# What Does a Charged, Aromatic Groove Ask of a Binder?

Here is the problem. A helical surface offers a binder two things at once: greasy and aromatic side chains (Tyr29, Pro32, Phe34, Leu35, Tyr36, Tyr38, Phe76) and, threaded among them, a good deal of positive charge (Arg39, Lys44, Arg72, Arg77, Lys80). How should a small protein answer both?

The surface belongs to a Sigma-70 family RNA polymerase sigma factor from Xanthocytophaga, a type of protein that helps RNA polymerase find its promoters. Every complex and every binding outcome discussed here is a computer prediction from modelled structures, not a measurement.

Target sequence: MSNVENETIIWSQLRKADPEAFQILYDKYWTPLFLYAYRILNNKQEAQDILQLFFSDLWEKSATLPFVTDIRPYLFRGLKNRILNSIRDKQIEEKQIAAFYEVLDETDTIPDDLMHDITFKDKIIPLLEILPPRMQEVLQMHYLHGISVTDIADELGSAPQTIRNQLNIALKRLREKLVVR

The binder is a 74-residue minibinder with three helices facing the target.

Starting binder sequence: MSDAEEFLEILLGYADTPEINYLFDKIDEIDDRNPDGDFSPEDQAEEDEADNRLFDLFMEAYEAAKEEFRRSKQ

Predicted complex (target, then binder):
């Protein structure tokens, strides 16, 4: 009874972006939410990582959070939804990486005509996010936008051989990161 | 093993009980009959009750784990 009333007050203060209210709620709810996430994920590191994102999001959205009569189910439901979305997104990425890895196994480079295939582009673009930003840029310019190595070199102020080396390194890194557990 | 890792292992041991398992199975059953996430008021209330019970059980596990950990360091 009094704990529920205190939680309502803390929630109201969080909705006003009060950092002390956020800290109180974080300290009180971290453990139960962690145990909830661990039960679903069966992985300590993944549960910790999800909780970090969940609380960061809660703080960023604090001024737009709704009034709720029962905070505990609201938080568990929000956490569960985040976990389930994360699992689904990982499964999609793993399938796309496996498909791309099969292409890389047959060649050391990706043929230009394969990268212009709309279906291949939809599968590969999300995978490029695992690369450092410069390598993402070069690979996208060449394989997704059809820009020649010479024109990329001119645009970025690099030698053509530097661009070719970056493309080869990018493909090698994608192959190395595609070792699926 | 660090103190944090040791405490976590104790905590996970206390948070694995037949009642907690039953409540997760119950929540899964409610979710399965509401695949679009548009819950009837009755199903929403039932899941909320399970969530509130889970919170209480998780806090009990936390208090038990703190007591065991404190005694292990004496």
């Amino acid at each position: 009874m009094s704990n529920v009333e205190n939680e309502t007050i803390i929630w109201s203060q969080l909705r006003k972006a009060d950092p002390e209210a956020f800290q109180i709620l974080y300290d009180k709810y971290w453990t139960p939410l962690f145990l909830y996430a661990y039960r679903i994920l069966n992985n300590k590191q993944e549960a910790q990582d999800i909780l970090q994102l969940f609380f960061s999001d809660l703080w960023e959205k604090s001024a737009t959070l709704p009034f709720v009569t029962d905070i505990r189910p609201y938080l568990f439901r929000g956490l569960k939804n985040r976990i389930l979305n994360s699992i689904r997104d990982k499964q999609i990425e793993e399938k796309q990486i496996a498909a791309f890895y099969e292409v890389l196994d047959e060649t050391d480079t990706i043929p230009d005509d394969l990268m212009h295939d709309i279906t291949f582009k939809d599968k590969i673009i999300p995978l490029l996010e695992i690369l450092p930003p410069r390598m993402q840029e070069v690979l996208q310019m060449h394989y997704l936008h059809g820009i020649s190595v010479t024109d990329i070199a001119d645009e970025l102020g690099s030698a053509p051989q530097t661009i070719r080396n970056q493309l080869n390194i990018a493909l090698k890194r994608l192959r190395e990161k595609l070792v699926v557990r | 093993m660090s103190d944090a890792e040791e405490f976590l292992e104790i905590l996970l041991g206390y948070a694995d009980t037949p009642e907690i398992n039953y409540l997760f199975d119950k929540i899964d059953e409610i979710d399965d009959r509401n695949p679009d996430g548009d819950f009837s008021p009755e199903d929403q209330a039932e899941e909320d009750e399970a969530d509130n019970r889970l919170f209480d059980l998780f806090m009990e596990a936390y208090e038990a784990a703190k007591e065991e950990f404190r005694r292990s360091k004496q």

In its model, helix 3 runs along Pro32, Tyr36, Pro73 and Phe76, while helices 1 and 2 cover Phe34, Leu35, Tyr38 and Arg39. This is our first working design. Each mutant is compared with the working design of the moment and replaces it only if predicted to bind better.

## 1. Asp56 and Phe58

Take two helix 3 residues of the binder. Asp56 forms a salt bridge with the target's Arg72, and Phe58 packs on Pro32, Leu35 and Tyr36. Quick sanity check on D56E/F58L: predicted gain, loss, or wash?

Loss, and a large one. The working design stands. The model settles on no reliable placement for this mutant, so there are no new contacts to read. Glu keeps the charge and Leu keeps the grease, so perhaps the lost aromatic ring or the longer acid matters, but the pair can't tell us which.

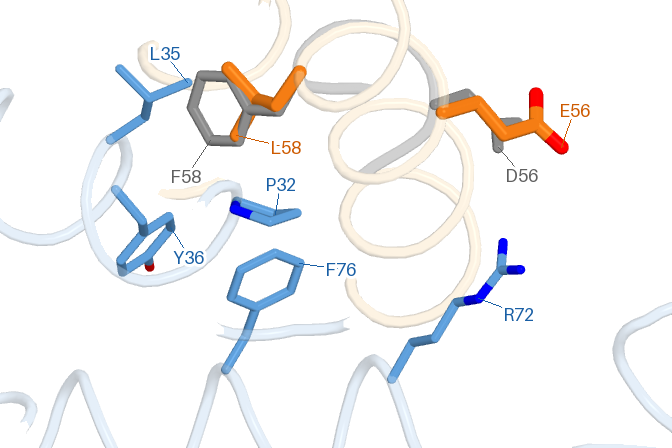
Close-up of F58L and D56E, with the old side chains gray, the new ones orange and target residues Pro32, Leu35, Tyr36, Arg72 and Phe76 blue. In every panel, a dashed line is a polar contact in that particular model; the discussion ignores those that don't recur across predictions.

## 2. Glu47 and Phe58

Now leave Asp56 alone and pair Phe58 with Glu47, whose salt bridge reaches the target's Lys80. Does E47L/F58S reduce predicted binding to the target?

Yes, it reduces it, by a wide margin, and the mutant is set aside. Leu47 only grazes Pro73, and Ser58 keeps Pro32 but loses Leu35 and Tyr36. Binder residues Asp25 and Asp28 pick up salt bridges with Arg39, without rescuing the prediction. A likely reason is that one replacement removes a charge and the other a large hydrophobic surface, though their shares can't be separated.

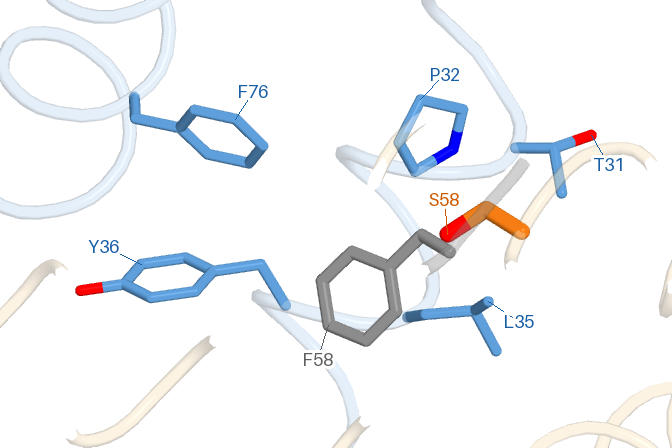
Close-up of F58S, with target residues Thr31, Pro32, Leu35, Tyr36 and Phe76.

## 3. Phe58 on its own

If shrinking Phe58 is one idea, enlarging it is another. Its ring rests on Pro32, Leu35 and Tyr36. Would ordering F58W give me a better binder than I have now, as far as the model can say?

No, a much worse binder is predicted, so Phe58 stays. Yet Trp58 keeps all three contacts and adds Phe76. What is lost is Leu54's packing on Tyr36. Perhaps the bulkier ring crowds its neighbor, but the contacts alone hardly explain so large a drop.

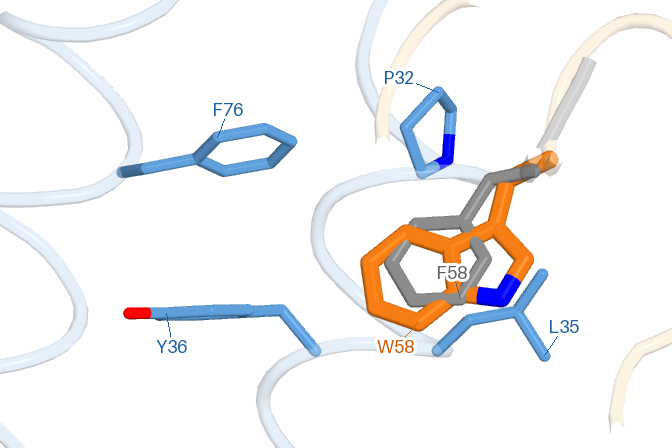
Close-up of F58W, with target residues Pro32, Leu35, Tyr36 and Phe76.

## 4. Asn52 and Asp56

Consider the polar residues of helix 3. Asn52 hydrogen-bonds to the target's Asp70 and packs on Pro73, and Asp56 holds Arg72 by a salt bridge. Up, down, or flat: predicted binding after N52S/D56S?

Down, plainly, though not as far as in the mutants so far. The working design is unchanged. Both serines make only faint contact: Ser52 with Asp70, Arg72 and Pro73, Ser56 with Arg72. Serine is small and uncharged, so it probably can't replace either the amide's reach or the acid's pairing with arginine.

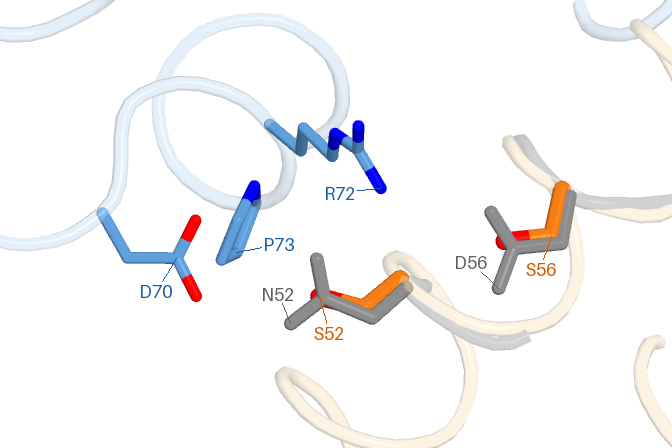
Close-up of N52S and D56S, with target residues Asp70, Arg72 and Pro73.

## 5. Leu8 and Phe24

Move to the other helices. Leu8, on helix 1, packs on Phe34 and Lys44, and Phe24, on helix 2, packs on Tyr36 and Arg39. Quick sanity check on L8Y/F24D: does the model call it gain, loss, or wash?

Loss, again a large one, and neither replacement is kept. With no dependable pose for the mutant, its contacts can't be listed. Asp24 would swap an aromatic face for a small charged group, which may cost packing on Tyr36, but Tyr8 could be at fault too.

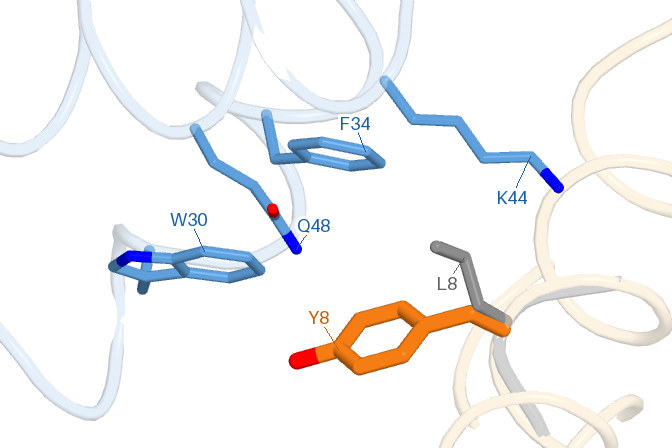
Close-up of L8Y, with the mutant laid onto the earlier design's pose and target residues Trp30, Phe34, Lys44 and Gln48.

## 6. Phe55

Phe55 sits mid-helix 3, packed on Tyr29, Pro32, Arg72 and Phe76. Glutamine is also sizeable, and it can hydrogen-bond. Does F55Q reduce predicted binding?

Yes, it reduces it, severely, so Phe55 remains. Gln55 does form a hydrogen bond to Arg72 and still packs on Arg72 and Phe76, but Tyr29 and Pro32 are gone. Asp51 and Asn52 also let go of Pro73. One polar bond seems a poor trade for an aromatic ring in a largely hydrophobic spot.

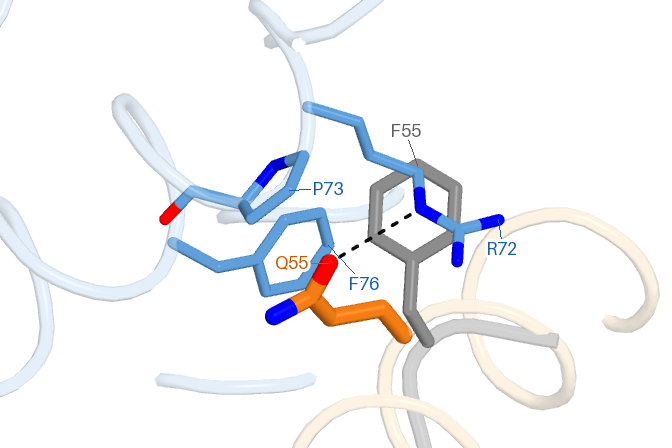
Close-up of F55Q, with the old binder laid onto the new pose and target residues Arg72, Pro73 and Phe76.

## 7. Glu47 on its own

Earlier, Glu47 changed alongside Phe58. Here it changes alone, giving up its salt bridge to Lys80. Would ordering E47A give me a better binder than I have now, by the model's reckoning?

No, a worse binder is predicted, and the working design keeps its glutamate. The binder also sits differently in the model, with Ala47 just brushing the target's Arg164. Alanine has no charge to offer a lysine, so losing that attraction may loosen the original placement.

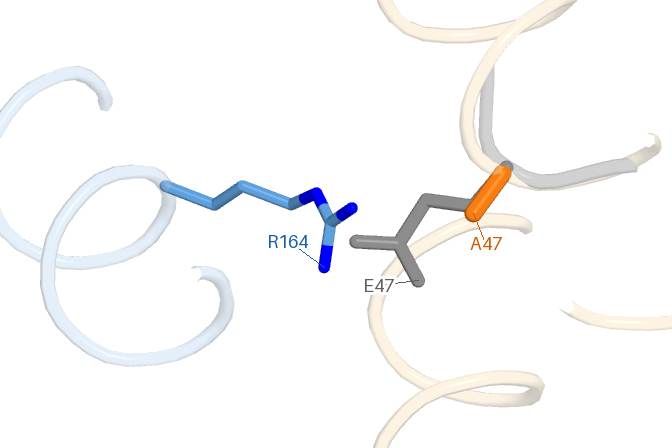
Close-up of E47A, with the old binder laid onto the new pose and target residue Arg164.

## 8. Phe55 and Phe58 together

Both phenylalanines now change, and both stay aromatic. Phe55 touches Tyr29, Pro32, Arg72 and Phe76, and Phe58 touches Pro32, Leu35 and Tyr36. Up, down, or flat: predicted binding after F55W/F58Y?

Up. This mutant becomes the working design, carrying Trp55 and Tyr58 forward. Trp55 keeps every old contact and adds Leu33, and Tyr58 keeps all three of its own. Nearby, Glu47 gains a salt bridge with Arg77 and Leu54 packs on Phe76. The larger ring at 55 may bury more surface, but the two replacements came together and the credit can't be divided.

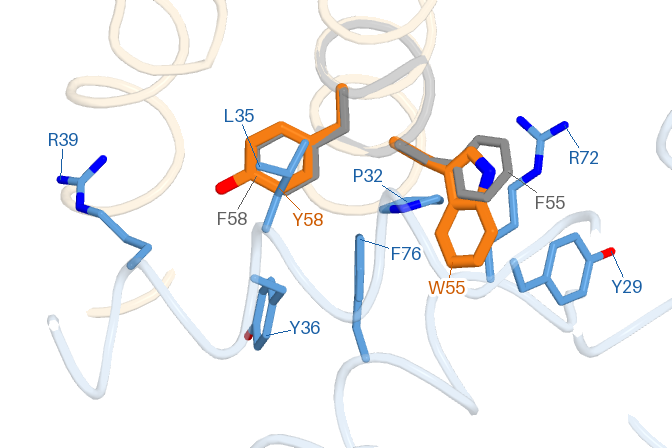
Close-up of F55W and F58Y, with target residues Tyr29, Pro32, Leu35, Tyr36, Arg39, Arg72 and Phe76.

## 9. Asp51

One turn before Trp55 sits Asp51, an acid whose contacts are packing ones, on Pro73 and Phe76. What if it became a ring? Quick sanity check on D51F: predicted gain, loss, or wash?

Gain. Phe51 joins Trp55 and Tyr58 in the working design. It holds Pro73 and Phe76 and extends to Tyr36 and Arg77. Small packing contacts of Leu54 and Trp55 are lost, while Phe24 gains Ile40. Since this replacement stands alone, the predicted improvement is its own, probably because a hydrophobic ring suits these neighbors better than a short acid.

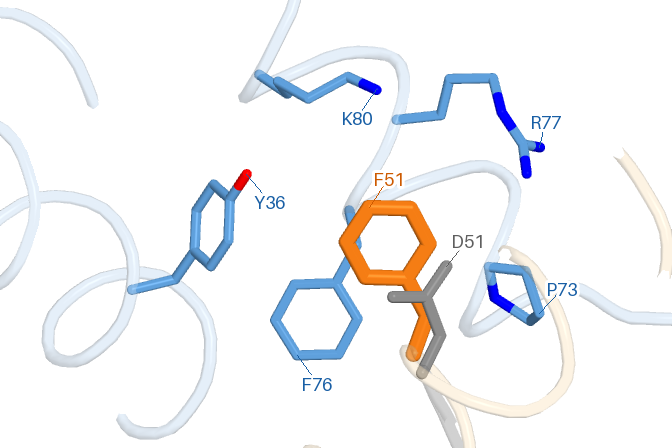
Close-up of D51F, with target residues Tyr36, Pro73, Phe76, Arg77 and Lys80.

## 10. Phe24 on its own

Phe24 now packs on Tyr36, Arg39 and Ile40. Tyrosine would keep the ring and add a hydroxyl. Does F24Y reduce predicted binding to the target?

No, binding holds at about the same level. With no advantage shown, the working design keeps Phe24. Tyr24 still packs on Tyr36 and Arg39 but leaves Ile40, while Leu54 recovers Phe76. The aromatic ring is probably what counts, with the hydroxyl neither helping nor hurting much.

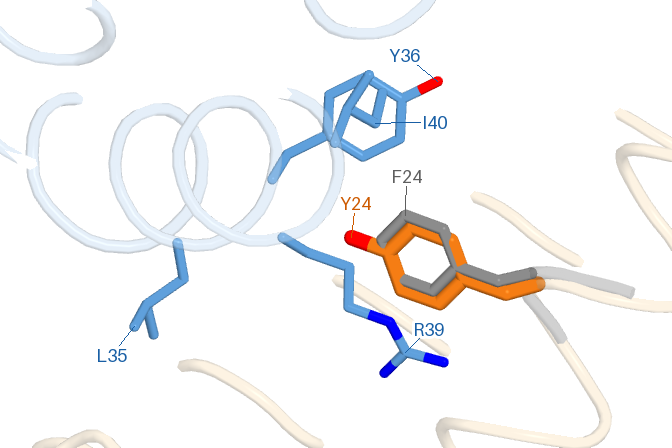
Close-up of F24Y, with target residues Leu35, Tyr36, Arg39 and Ile40.

## 11. Leu8 and Met59

Leu8 packs on Phe34 and Lys44, and Met59, on helix 3, packs on Pro32. Would ordering L8I/M59P give me a better binder than I have now, if the prediction is right?

No, a far worse one is expected, and the mutant is dropped. Ile8 keeps both of Leu8's contacts, and Pro59 has no lasting hold on the target. Asp56 also loses its salt bridge with Arg72. Proline tends to break helices, so it is the likelier culprit, though the pair doesn't prove it.

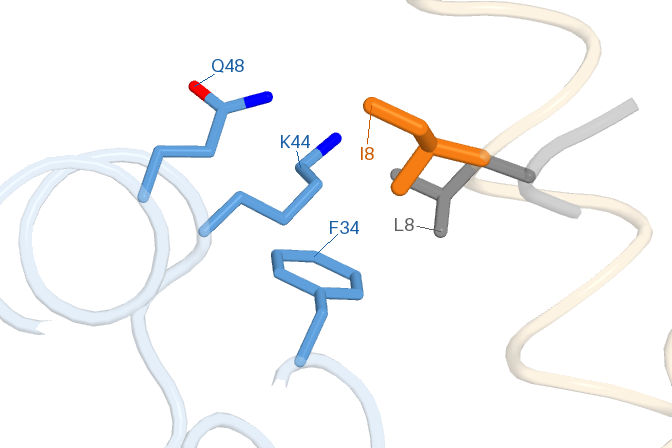
Close-up of L8I, with target residues Phe34, Lys44 and Gln48.

## 12. Leu11

Leu11, on helix 1, packs on the target's Leu35, grease against grease. Asparagine is similar in size but polar. Up, down, or flat: predicted binding after L11N?

Down, a long way, with Leu11 retained. Asn11 finds no stable partner, and Leu8 loses both Phe34 and Lys44. A polar amide facing a leucine is a poor match, and the weakness seems to spread along the helix.

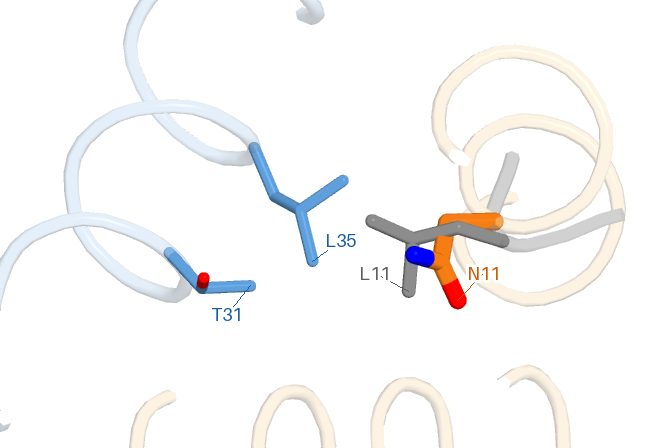
Close-up of L11N, with target residues Thr31 and Leu35.

## 13. Leu8 and Leu12

Stay on helix 1. Leu8 lies on Phe34 and Lys44, and Leu12 lies on Tyr38. Quick sanity check on L8Q/L12M: is the forecast gain, loss, or wash?

Wash. The working design carries on unaltered. Gln8 trades its packing for a hydrogen bond to Lys44, and Met12 still packs on Tyr38. The new bond may offset the lost packing, and methionine is hydrophobic like leucine, so little seems to change overall.

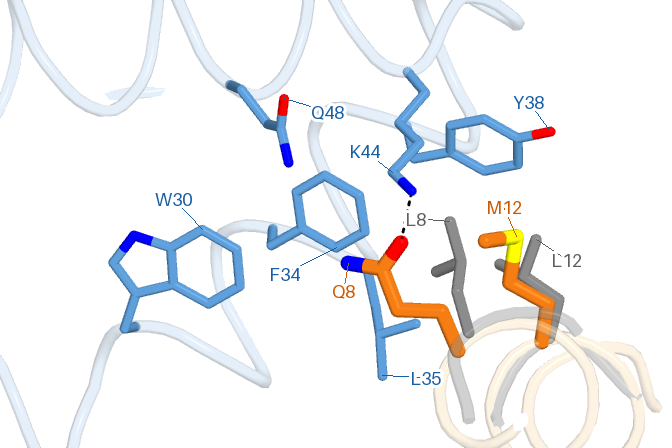
Close-up of L8Q and L12M, with target residues Trp30, Phe34, Leu35, Tyr38, Lys44 and Gln48.

## 14. Asn21 and Leu54

Asn21, on helix 2, hydrogen-bonds to Arg39, and Leu54, on helix 3, packs on Tyr36. Does N21H/L54E reduce predicted binding?

Yes, it reduces it greatly, and neither replacement is adopted. His21 keeps the hydrogen bond and adds packing on Arg39, and Glu54 still touches Tyr36. Glu47 loses Lys80, although Asp28 picks it up. The contacts mostly survive, so they don't account for the fall; a charge placed among hydrophobic neighbors at 54 is one suspect.

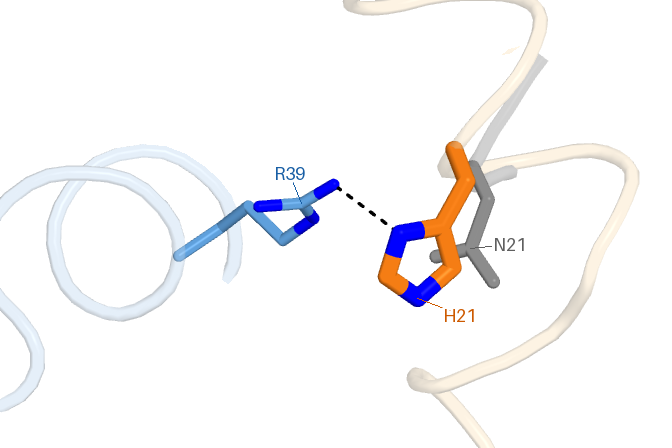
Close-up of N21H, with target residue Arg39.

## 15. Leu12 and Leu54

Leu12 packs on Tyr38 and Leu54 on Tyr36. Would ordering L12Q/L54Y give me a better binder than I have now, going by the model?

No, a far worse binder is predicted, so both leucines stay. Gln12 remains on Tyr38. Tyr54 hydrogen-bonds to the backbone of Pro32 and packs on Phe76, but no longer on Tyr36. Elsewhere Leu8, Ala15 and Phe24 each lose a contact. The bulkier Tyr54 may disturb the fit, though polar Gln12 could share the blame.

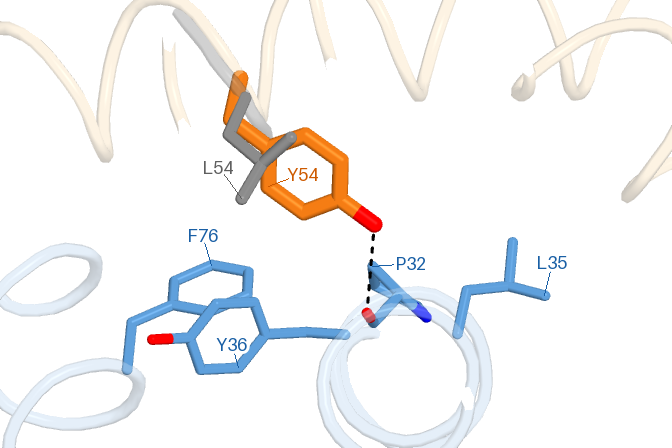
Close-up of L54Y, with target residues Pro32, Leu35, Tyr36 and Phe76.

## What this target wants from a binder

The best design overall is the one holding D51F, F55W and F58Y, predicted to bind far better than the starting binder.

Final binder sequence: MSDAEEFLEILLGYADTPEINYLFDKIDEIDDRNPDGDFSPEDQAEEDEAFNRLWDLYMEAYEAAKEEFRRSKQ

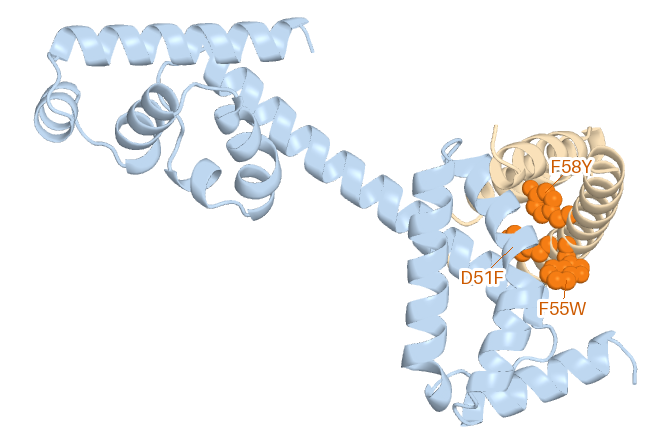
The whole final complex, with the target pale blue, the binder pale orange and the side chains that differ from the start shown as orange spheres.

So what do the predictions favor? First, aromatic rings along helix 3. Position 51 wants a ring against Pro73 and Phe76, the clearest lesson because D51F was tested alone. Position 55 wants one too: glutamine fails there, and tryptophan appears in a better design, though alongside Tyr58. Position 58 is fussier. Phe and Tyr are both found in working designs, Trp alone does badly, and Leu and Ser appear only in poor pairs.

Second, acids where the target is basic. Glu47 faces Lys80 and Arg77, and losing its charge alone hurts. Asp56 faces Arg72, and Asn52 reaches Asp70; turning both to serine costs binding, without showing which matters more.

Third, a hydrophobic helix 1. Leu11 should stay greasy against Leu35. Position 12 seems to accept methionine, and position 8 tolerates glutamine in that same pair. On helix 2, position 24 takes Phe or Tyr equally well.

What should we avoid? Polar residues at 11 and 55, an oversized ring at 58, and, more tentatively, proline at 59 and changes to Leu54, since those came only in pairs. And remember Trp58: more contacts in a model need not mean stronger predicted binding.